# Side-chain substitutions in a minibinder for molybdopterin synthase

The target is the catalytic subunit of bacterial molybdopterin synthase.

Target sequence: MSFLTRSPLSLDALLGEVSSPERGGTCAFLGTVRNGPEEHGVTAIEYSAYDEMADAELGRILSEVRERWPQARAGVRHRIGKIPAGEASIAIVVAAPHRAQAFEACRYVIEEIKRRVPVWKRELRLDGTAVWVDPSGQPTTSPPVPTPSPFSRLAEREGHV

Starting binder sequence: SNRDELKFYASLFRKIKRALKDSIGSYSNKTLNFALDFIEEAEELLADEDDYEELAKEVKKLGKKIKKELKKKKKEAQ

The predicted pose of the binder on its target:
């Protein structure tokens, strides 16, 4: 099963994957596309990924959770493609016997995803422009002089299913 | 700016390098060719950048590794 999807994320589906009477603490994280005062007209984010590499790295992160918190279970989905503002791009759930382990493991998963998973994104804006976001969270601005965007080749290769 | 684009390439390169590390043989030819396309664009972008000499060296080295793996897979398919 792939951890990547082009469909809207279901927190209830992820909860069903990790729930058990043995695990009384559950922590969930949703990373949602923002359009607040600082974003200045973001209508959507377009996420792209190296699918096989992203799946492999997500699988490794979940295996690390199993090793470090043997009684916890984690689920993750990362949405790719065009994601409207207000919708989730990442959903993580962790169930553990008690809340402390659930919080710890959930924090670990999101931090390692941001550090390790080869995804990239661009902001689609109200004025019809698109701006690539570097992985450090800072927007990149293209100069007005046109250079073919190297990012469009990556997006073309990932975009069909 | 050109500096923001270089930071983006550097960050994504590091993630790709990590993902390929000891697992390069497990990826499909499609994925390896996508990675090689990125590598070739990164080489071009870094060609005239004095401050990125070490990154350019790493990018070239990974490109050679990917090409070697693709050649190996081609021979195994014959």
């Amino acid at each position: 099963m792939s951890f990547l999807t082009r469909s809207p994320l279901s927190l209830d589906a992820l909860l069903g994957e990790v729930s058990s009477p043995e695990r009384g603490g559950t922590c969930a994280f949703l990373g949602t596309v923002r359009n607040g005062p600082e974003e200045h007209g973001v209508t959507a984010i377009e996420y792209s990924a190296y699918d096989e590499m992203a799946d492999a790295e997500l699988g490794r992160i979940l295996s690390e959770v199993r090793e470090r918190w043997p009684q916890a279970r984690a689920g993750v989905r990362h949405r790719i493609g065009k994601i409207p503002a207000g919708e989730a791009s990442i959903a993580i759930v962790v169930a553990a016997p008690h809340r402390a382990q659930a919080f710890e493991a959930c924090r670990y998963v999101i931090e390692e995803i941001k550090r390790r998973v080869p995804v990239w994104k661009r902001e689609l804006r109200l004025d019809g422009t698109a701006v690539w976001v570097d992985p450090s969270g800072q927007p990149t601005t293209s100069p007005p002089v046109p250079t073919p965007s190297p990012f469009s080749r990556l997006a073309e290769r990932e975009g069909h299913v | 700016s050109n500096r923001d684009e270089l930071k983006f390439y550097a960050s994504l390169f590091r993630k790709i390098k990590r993902a390929l590390k000891d697992s390069i043989g497990s990826y499909s030819n499609k994925t390896l060719n996508f990675a090689l396309d990125f590598i070739e664009e990164a080489e071009e972008l870094l060609a005239d950048e004095d401050d990125y000499e070490e990154l350019a060296k790493e990018v070239k080295k990974l490109g050679k590794k990917i090409k070697k793996e693709l050649k190996k897979k081609k021979k195994e398919a014959q």

All the structures and binding outcomes here are computed, and none has been measured.

1. Are E5I and A35V, made together in the binder, harmful or helpful? Helpful, the prediction says. In the binder's second helix, Ala35 only grazes the target's Tyr50 and Met53, while the larger valine rests against both. In the first helix, position 5 stays at the edge of the interface. A better-filled hydrophobic patch is the likeliest explanation, though neither substitution is tried alone. This design becomes the parent sequence.

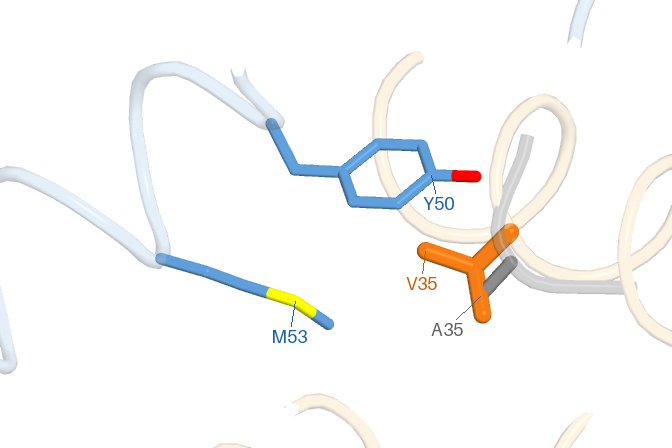
A35V beside Tyr50 and Met53, with the old side chain in gray, the new one in orange and target residues in blue. These views use one predicted model apiece and draw its polar contacts as dashes; the text follows the consensus of the predictions, so the two can differ.

2. Do D37L and E41D make this a better binder? No, it is predicted to be much the same. Asp37 has no consistent partner in the parent's model, and leucine there reaches the target's Leu154 and Arg157. Position 41 trades a hydrogen bond to the target's Ser152 for a salt bridge with Arg153. These new second-helix contacts bring no evident advantage, so the parent sequence stays.

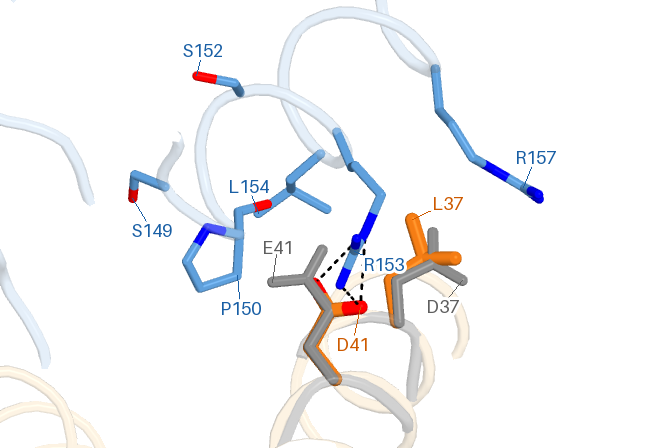
D37L and E41D near the target's Ser152, Arg153, Leu154 and Arg157.

3. Compared with the parent sequence, does the K15R and E41Y version bind better? No, predicted binding declines. Lys15, in the binder's first helix, hydrogen-bonds to the target backbone at Lys114, Val117 and Pro135. Arginine keeps the charge but bonds to the backbone of Val119 instead, suggesting that its broad, flat tip fits poorly where lysine's compact amine sits. Tyr41 also gives up the bond to the target's Ser152 and may share the blame. Neither substitution is kept.

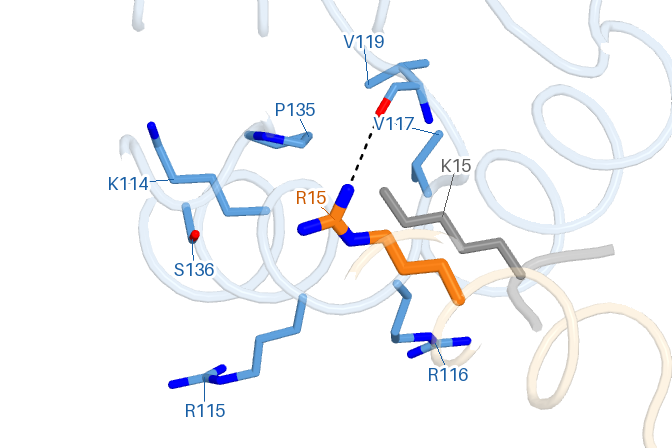
K15R among the target's Lys114, Val117, Val119 and Pro135.

4. Would swapping the parent sequence for the S23E and T31N variant be an improvement? No, a predicted setback. In the binder's loop, Glu23 turns serine's hydrogen bond with the target's Arg60 into a salt bridge. In the second helix, however, Asn31 loses threonine's hydrogen bond to the target's Glu52 and its contact with Met53. Those losses may outweigh the new charge pair, and the design is dropped.

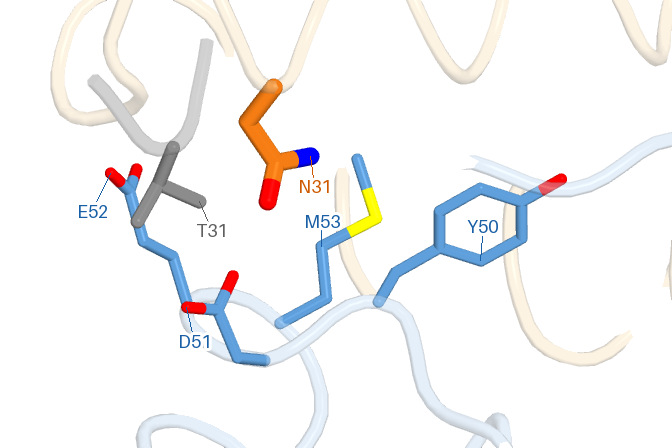
T31N next to the target's Glu52 and Met53.

5. How do L20W and S23W affect binding? Very negatively, according to the prediction. Trp20, in the first helix, touches the target's Met53 just as leucine does, without finding another partner. Trp23 merely brushes the target's Arg60, to which serine hydrogen-bonds. Such bulky rings may be hard to accommodate where the helix runs into the loop, although the contacts alone do not explain so large a fall. The parent sequence stands.

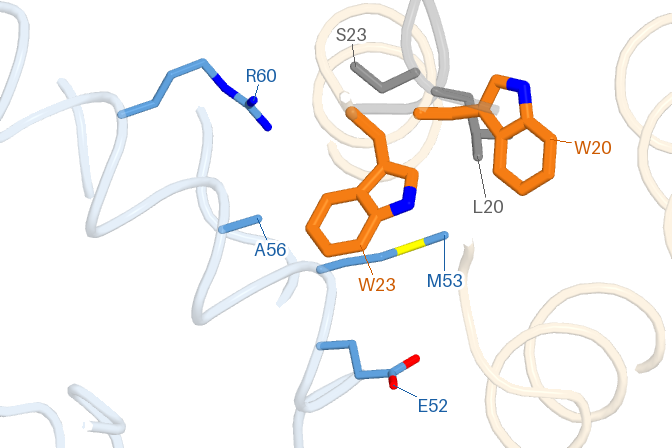
L20W and S23W near the target's Met53 and Arg60.

6. What is the verdict on S23P and V35S? Detrimental, in the model. Proline has no hydroxyl to offer the target's Arg60, and the small, polar Ser35 largely withdraws from Tyr50 and Met53. The binder's Leu12, Ala19 and Tyr27 lose contacts too. The result fits the idea from design 1 that position 35 benefits from some hydrophobic bulk, though the proline could also be responsible. Both substitutions are discarded.

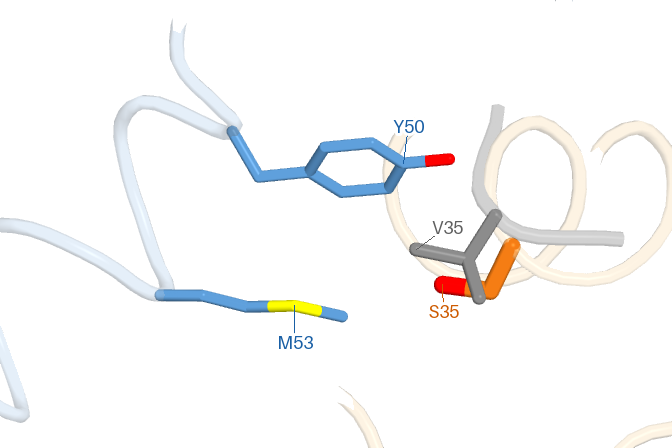
V35S facing the target's Tyr50 and Met53.

7. Is the combination of F8M and K71R harmful or helpful? It is predicted to be very harmful. In the parent sequence, Phe8 of the first helix nestles against the target's Trp120, Trp132 and Pro135, while Lys71 of the third helix makes no lasting contact. The variant cannot be placed reliably on the target, so its contacts are unknown. Replacing a rigid aromatic ring with flexible methionine is the more plausible cause. The parent sequence is retained.

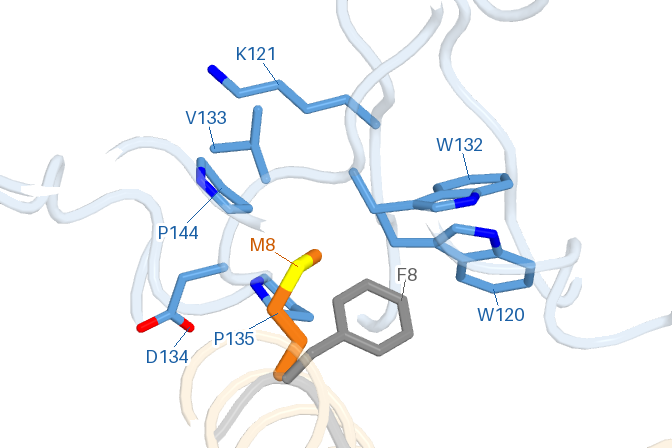
F8M overlaid on the parent's pose, near the target's Trp120, Trp132 and Pro135.

8. Do R18H and A42F make a better binder? Yes, by prediction they do. Arg18, in the binder's first helix, holds its positive charge close to the target's Arg115 and Arg116. Histidine, usually uncharged, still leans on Arg116 and presumably eases the repulsion. Position 42 has no regular contact with the target before or after, though an indirect contribution remains possible. Both substitutions enter the parent sequence.

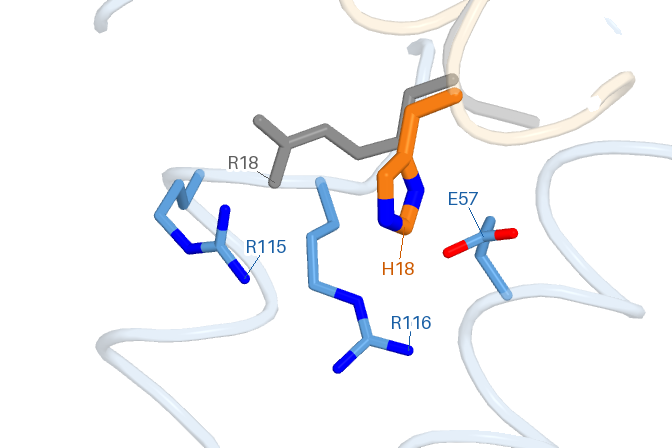
R18H beside the target's Arg115 and Arg116.

9. Does the version with S11A and F34E bind better than the parent sequence? Yes, predicted binding improves. Ala11 keeps serine's contact with the target's Pro135, and alanine generally favors a helix more than serine does. Glu34, in the second helix, still lies against the target's Tyr50 but no longer touches Glu158. With no new contact at either position, the source of the gain is unclear. This design is the new parent sequence.

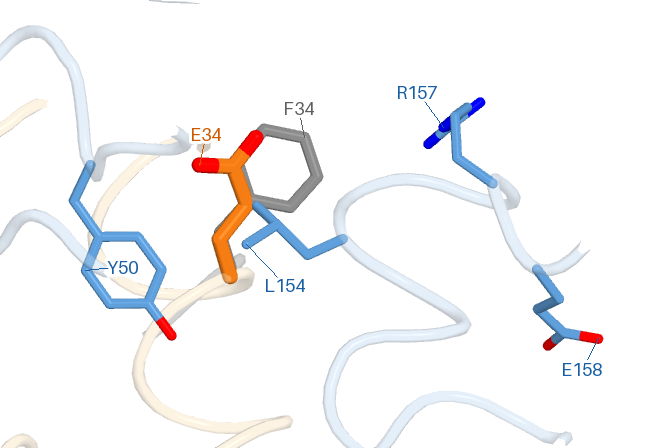
F34E with the target's Tyr50, Leu154, Arg157 and Glu158.

10. Would moving to the D4S and L12F variant improve matters? No, the model sees a setback. Near the start of the first helix, Ser4 loses aspartate's hydrogen bond to the target's Ser142. Phe12 meets the same target residues as leucine: Tyr50, Pro118, Trp120 and Pro135. The binder's Tyr9 meanwhile leaves the target's Pro150, so the larger ring may be crowding a site that leucine already fills. Neither substitution is adopted.

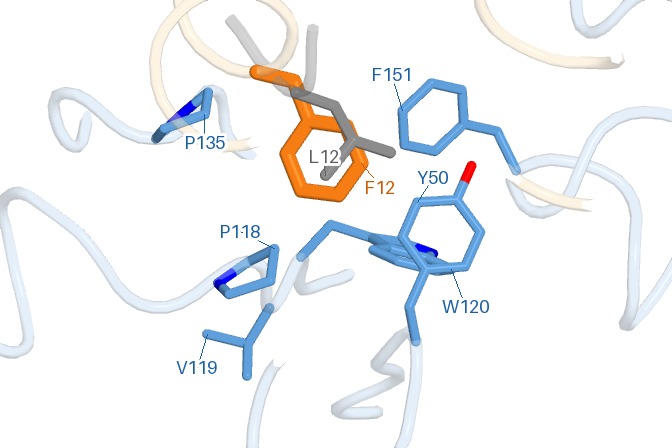
L12F surrounded by the target's Tyr50, Pro118, Trp120 and Pro135.

11. What impact do A19E and F38M have on binding? A negative one is predicted. Ala19, late in the first helix, sits against the target's Met53 and Glu57. Glutamate keeps those contacts and forms a salt bridge with Arg60, but also brings its negative charge close to Glu57, which may cancel the benefit. Position 38, in the second helix, only skims the target's Tyr50 with either side chain. The parent sequence is unchanged.

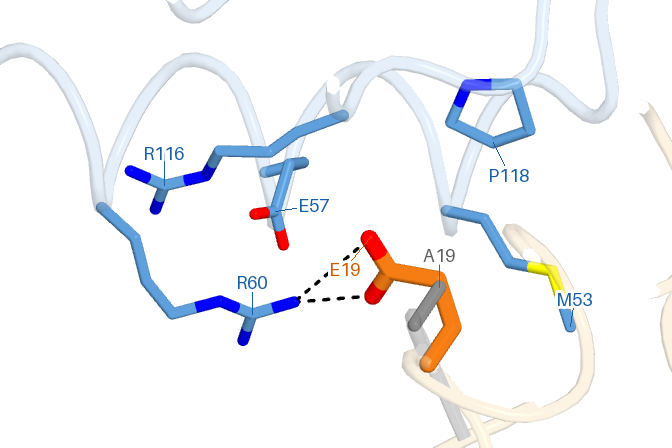
A19E near the target's Met53, Glu57 and Arg60.

12. And the verdict on K15T with T31K? Severely detrimental, as computed. No dependable binding position emerges, so only the parent's contacts can guide us. Threonine is probably too short to reach the target backbone that Lys15 bonds to. Lysine at position 31 removes the hydroxyl that bonds to the target's Glu52, and its complementary charge does not rescue the design. Either substitution could account for the damage, and both are rejected.

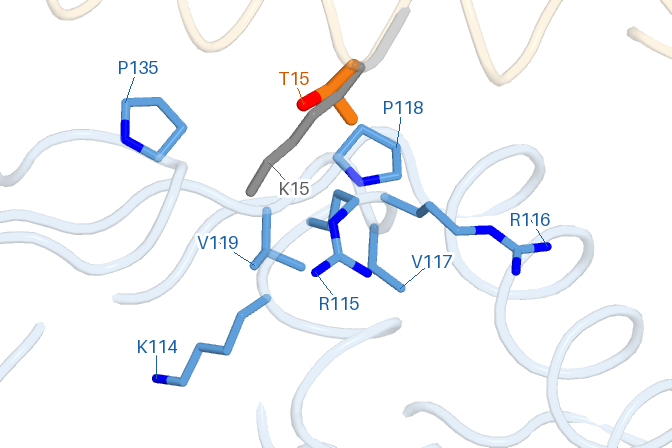
K15T superimposed on the parent's pose, near the target's Lys114, Val117 and Pro135.

13. Are R3E and A19I harmful or helpful? Neither, the prediction suggests. Position 3 stays clear of the target. Ile19 keeps alanine's contacts with the target's Met53 and Glu57 and adds Pro118, but the binder's Lys15 loses Pro118 and its Ser23 loses the bond to Arg60. A larger hydrophobic side chain seems to be tolerated here, with gains and losses roughly balancing. The parent sequence remains in place.

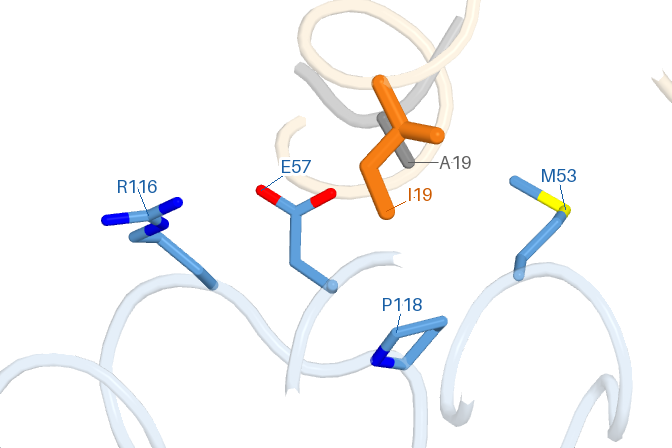
A19I beside the target's Met53, Glu57 and Pro118.

14. Do A19K and F38M give a better binder? No, a worse one by prediction. Lys19 hydrogen-bonds to the backbone of the target's Arg116 but leaves Met53, while Met38 picks up the target's Phe151. The binder's Lys15, Ser23 and Tyr27 all lose contacts. Both charges at position 19 have now fared poorly, but each came with F38M, which could itself be the problem. This design is set aside.

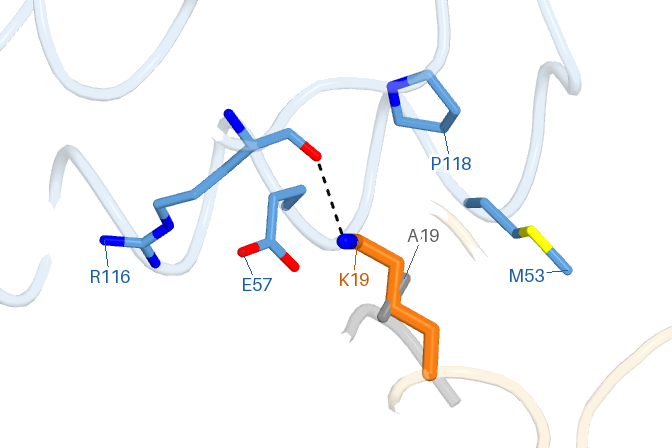
A19K near the target's Met53, Glu57 and Arg116.

15. Does the F8I and Y27N version improve on the parent sequence? No, modelled binding declines. Ile8 still touches the target's Trp132 and Val133 but loses Trp120, Pro135 and Phe151. In the binder's loop, Tyr27 lies across the target's Glu52, Met53 and Ala56 and hydrogen-bonds to Arg60, whereas asparagine makes only glancing contact with Glu52 and Met53. Both rings appear to cover surface that smaller side chains cannot, and both stay in the parent sequence.

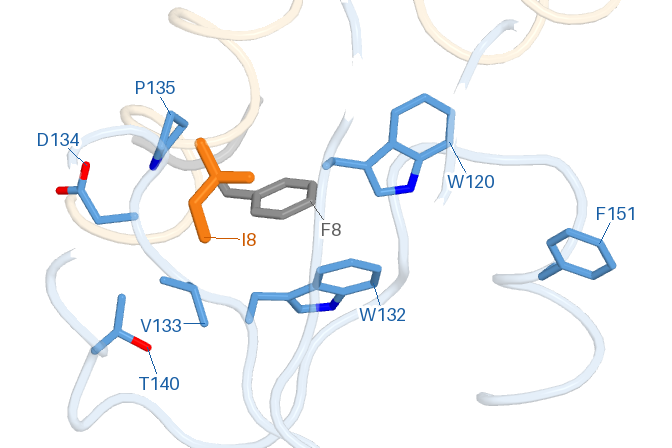
F8I among the target's Trp120, Trp132, Val133, Pro135 and Phe151.

16. Would the A11N and E34L variant be a step up from the parent sequence? No, it is predicted to be a sideways move. Asn11 exchanges contact with the target's Pro135 for a hydrogen bond to Asp134, and Leu34 rests on the target's Tyr50 as glutamate does. This suggests that the gain in design 9 does not depend on a negative charge at position 34. The parent keeps Ala11 and Glu34.

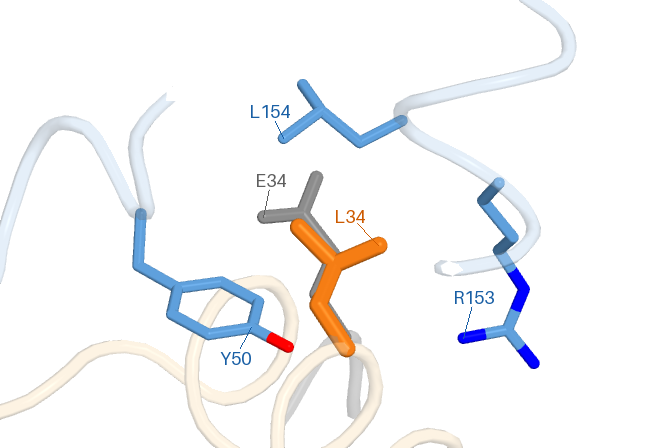
E34L against the target's Tyr50, with Arg153 and Leu154 nearby.

17. How do D4N and E41Q influence binding? Negligibly, in the prediction. Asn4 loses the hydrogen bond to the target's Ser142, and position 41 remains peripheral, brushing the target's Arg153 instead of Pro150. The binder shifts and sheds some first-helix contacts without an evident penalty. The Ser142 bond therefore looks dispensable, which casts more suspicion on L12F in design 10. Neither substitution is carried forward.

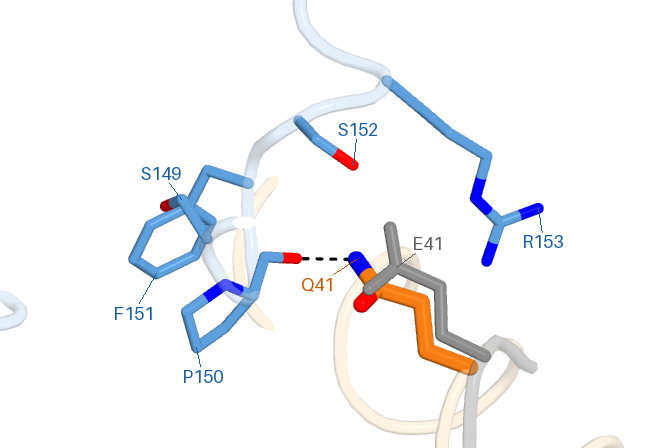
E41Q near the target's Pro150, Ser152 and Arg153.

The best binder overall is design 9, which carries E5I, S11A, R18H, F34E, A35V and A42F. Its complex is modelled with confidence, and it is predicted to bind far better than the starting sequence.

Final binder sequence: SNRDILKFYAALFRKIKHALKDSIGSYSNKTLNEVLDFIEEFEELLADEDDYEELAKEVKKLGKKIKKELKKKKKEAQ

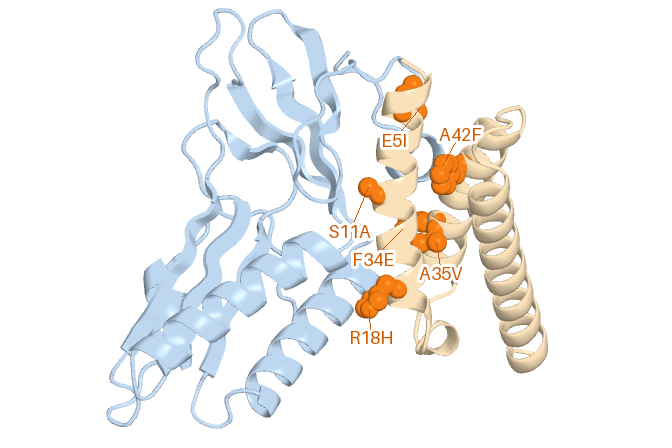
The final complex, with the target in pale blue, the binder in pale orange and side chains that differ from the start as orange spheres.

What does this target want from a binder? Because the substitutions come in pairs, each preference is an inference. Along the binder's first helix, the predictions favor an aromatic ring at position 8 against the target's Trp120 and Trp132, leucine at 12 beside Pro118, and lysine at 15 to reach the target backbone. They also favor a mostly neutral residue at 18, next to the target's Arg115 and Arg116.

Around the target's Tyr50 and Met53, the predictions favor modest hydrophobic side chains on the binder: Ile16, Leu20, Val35, and alanine or isoleucine at 19. The binder's loop and the start of its second helix do best with Ser23 and Tyr27 facing the target's Arg60, and with the hydroxyls of Ser28 and Thr31 bonding to Glu52. Binder positions 4, 11, 34, 37 and 41 accept some variation.

The predictions argue against replacing Phe8 or Lys15, even with similar side chains, and against larger rings at 12, 20 or 23. Charge at 19 and methionine at 38 are both suspect. None of the designs that add a salt bridge is predicted to improve binding, so preserving the existing fit looks more promising than adding charge pairs.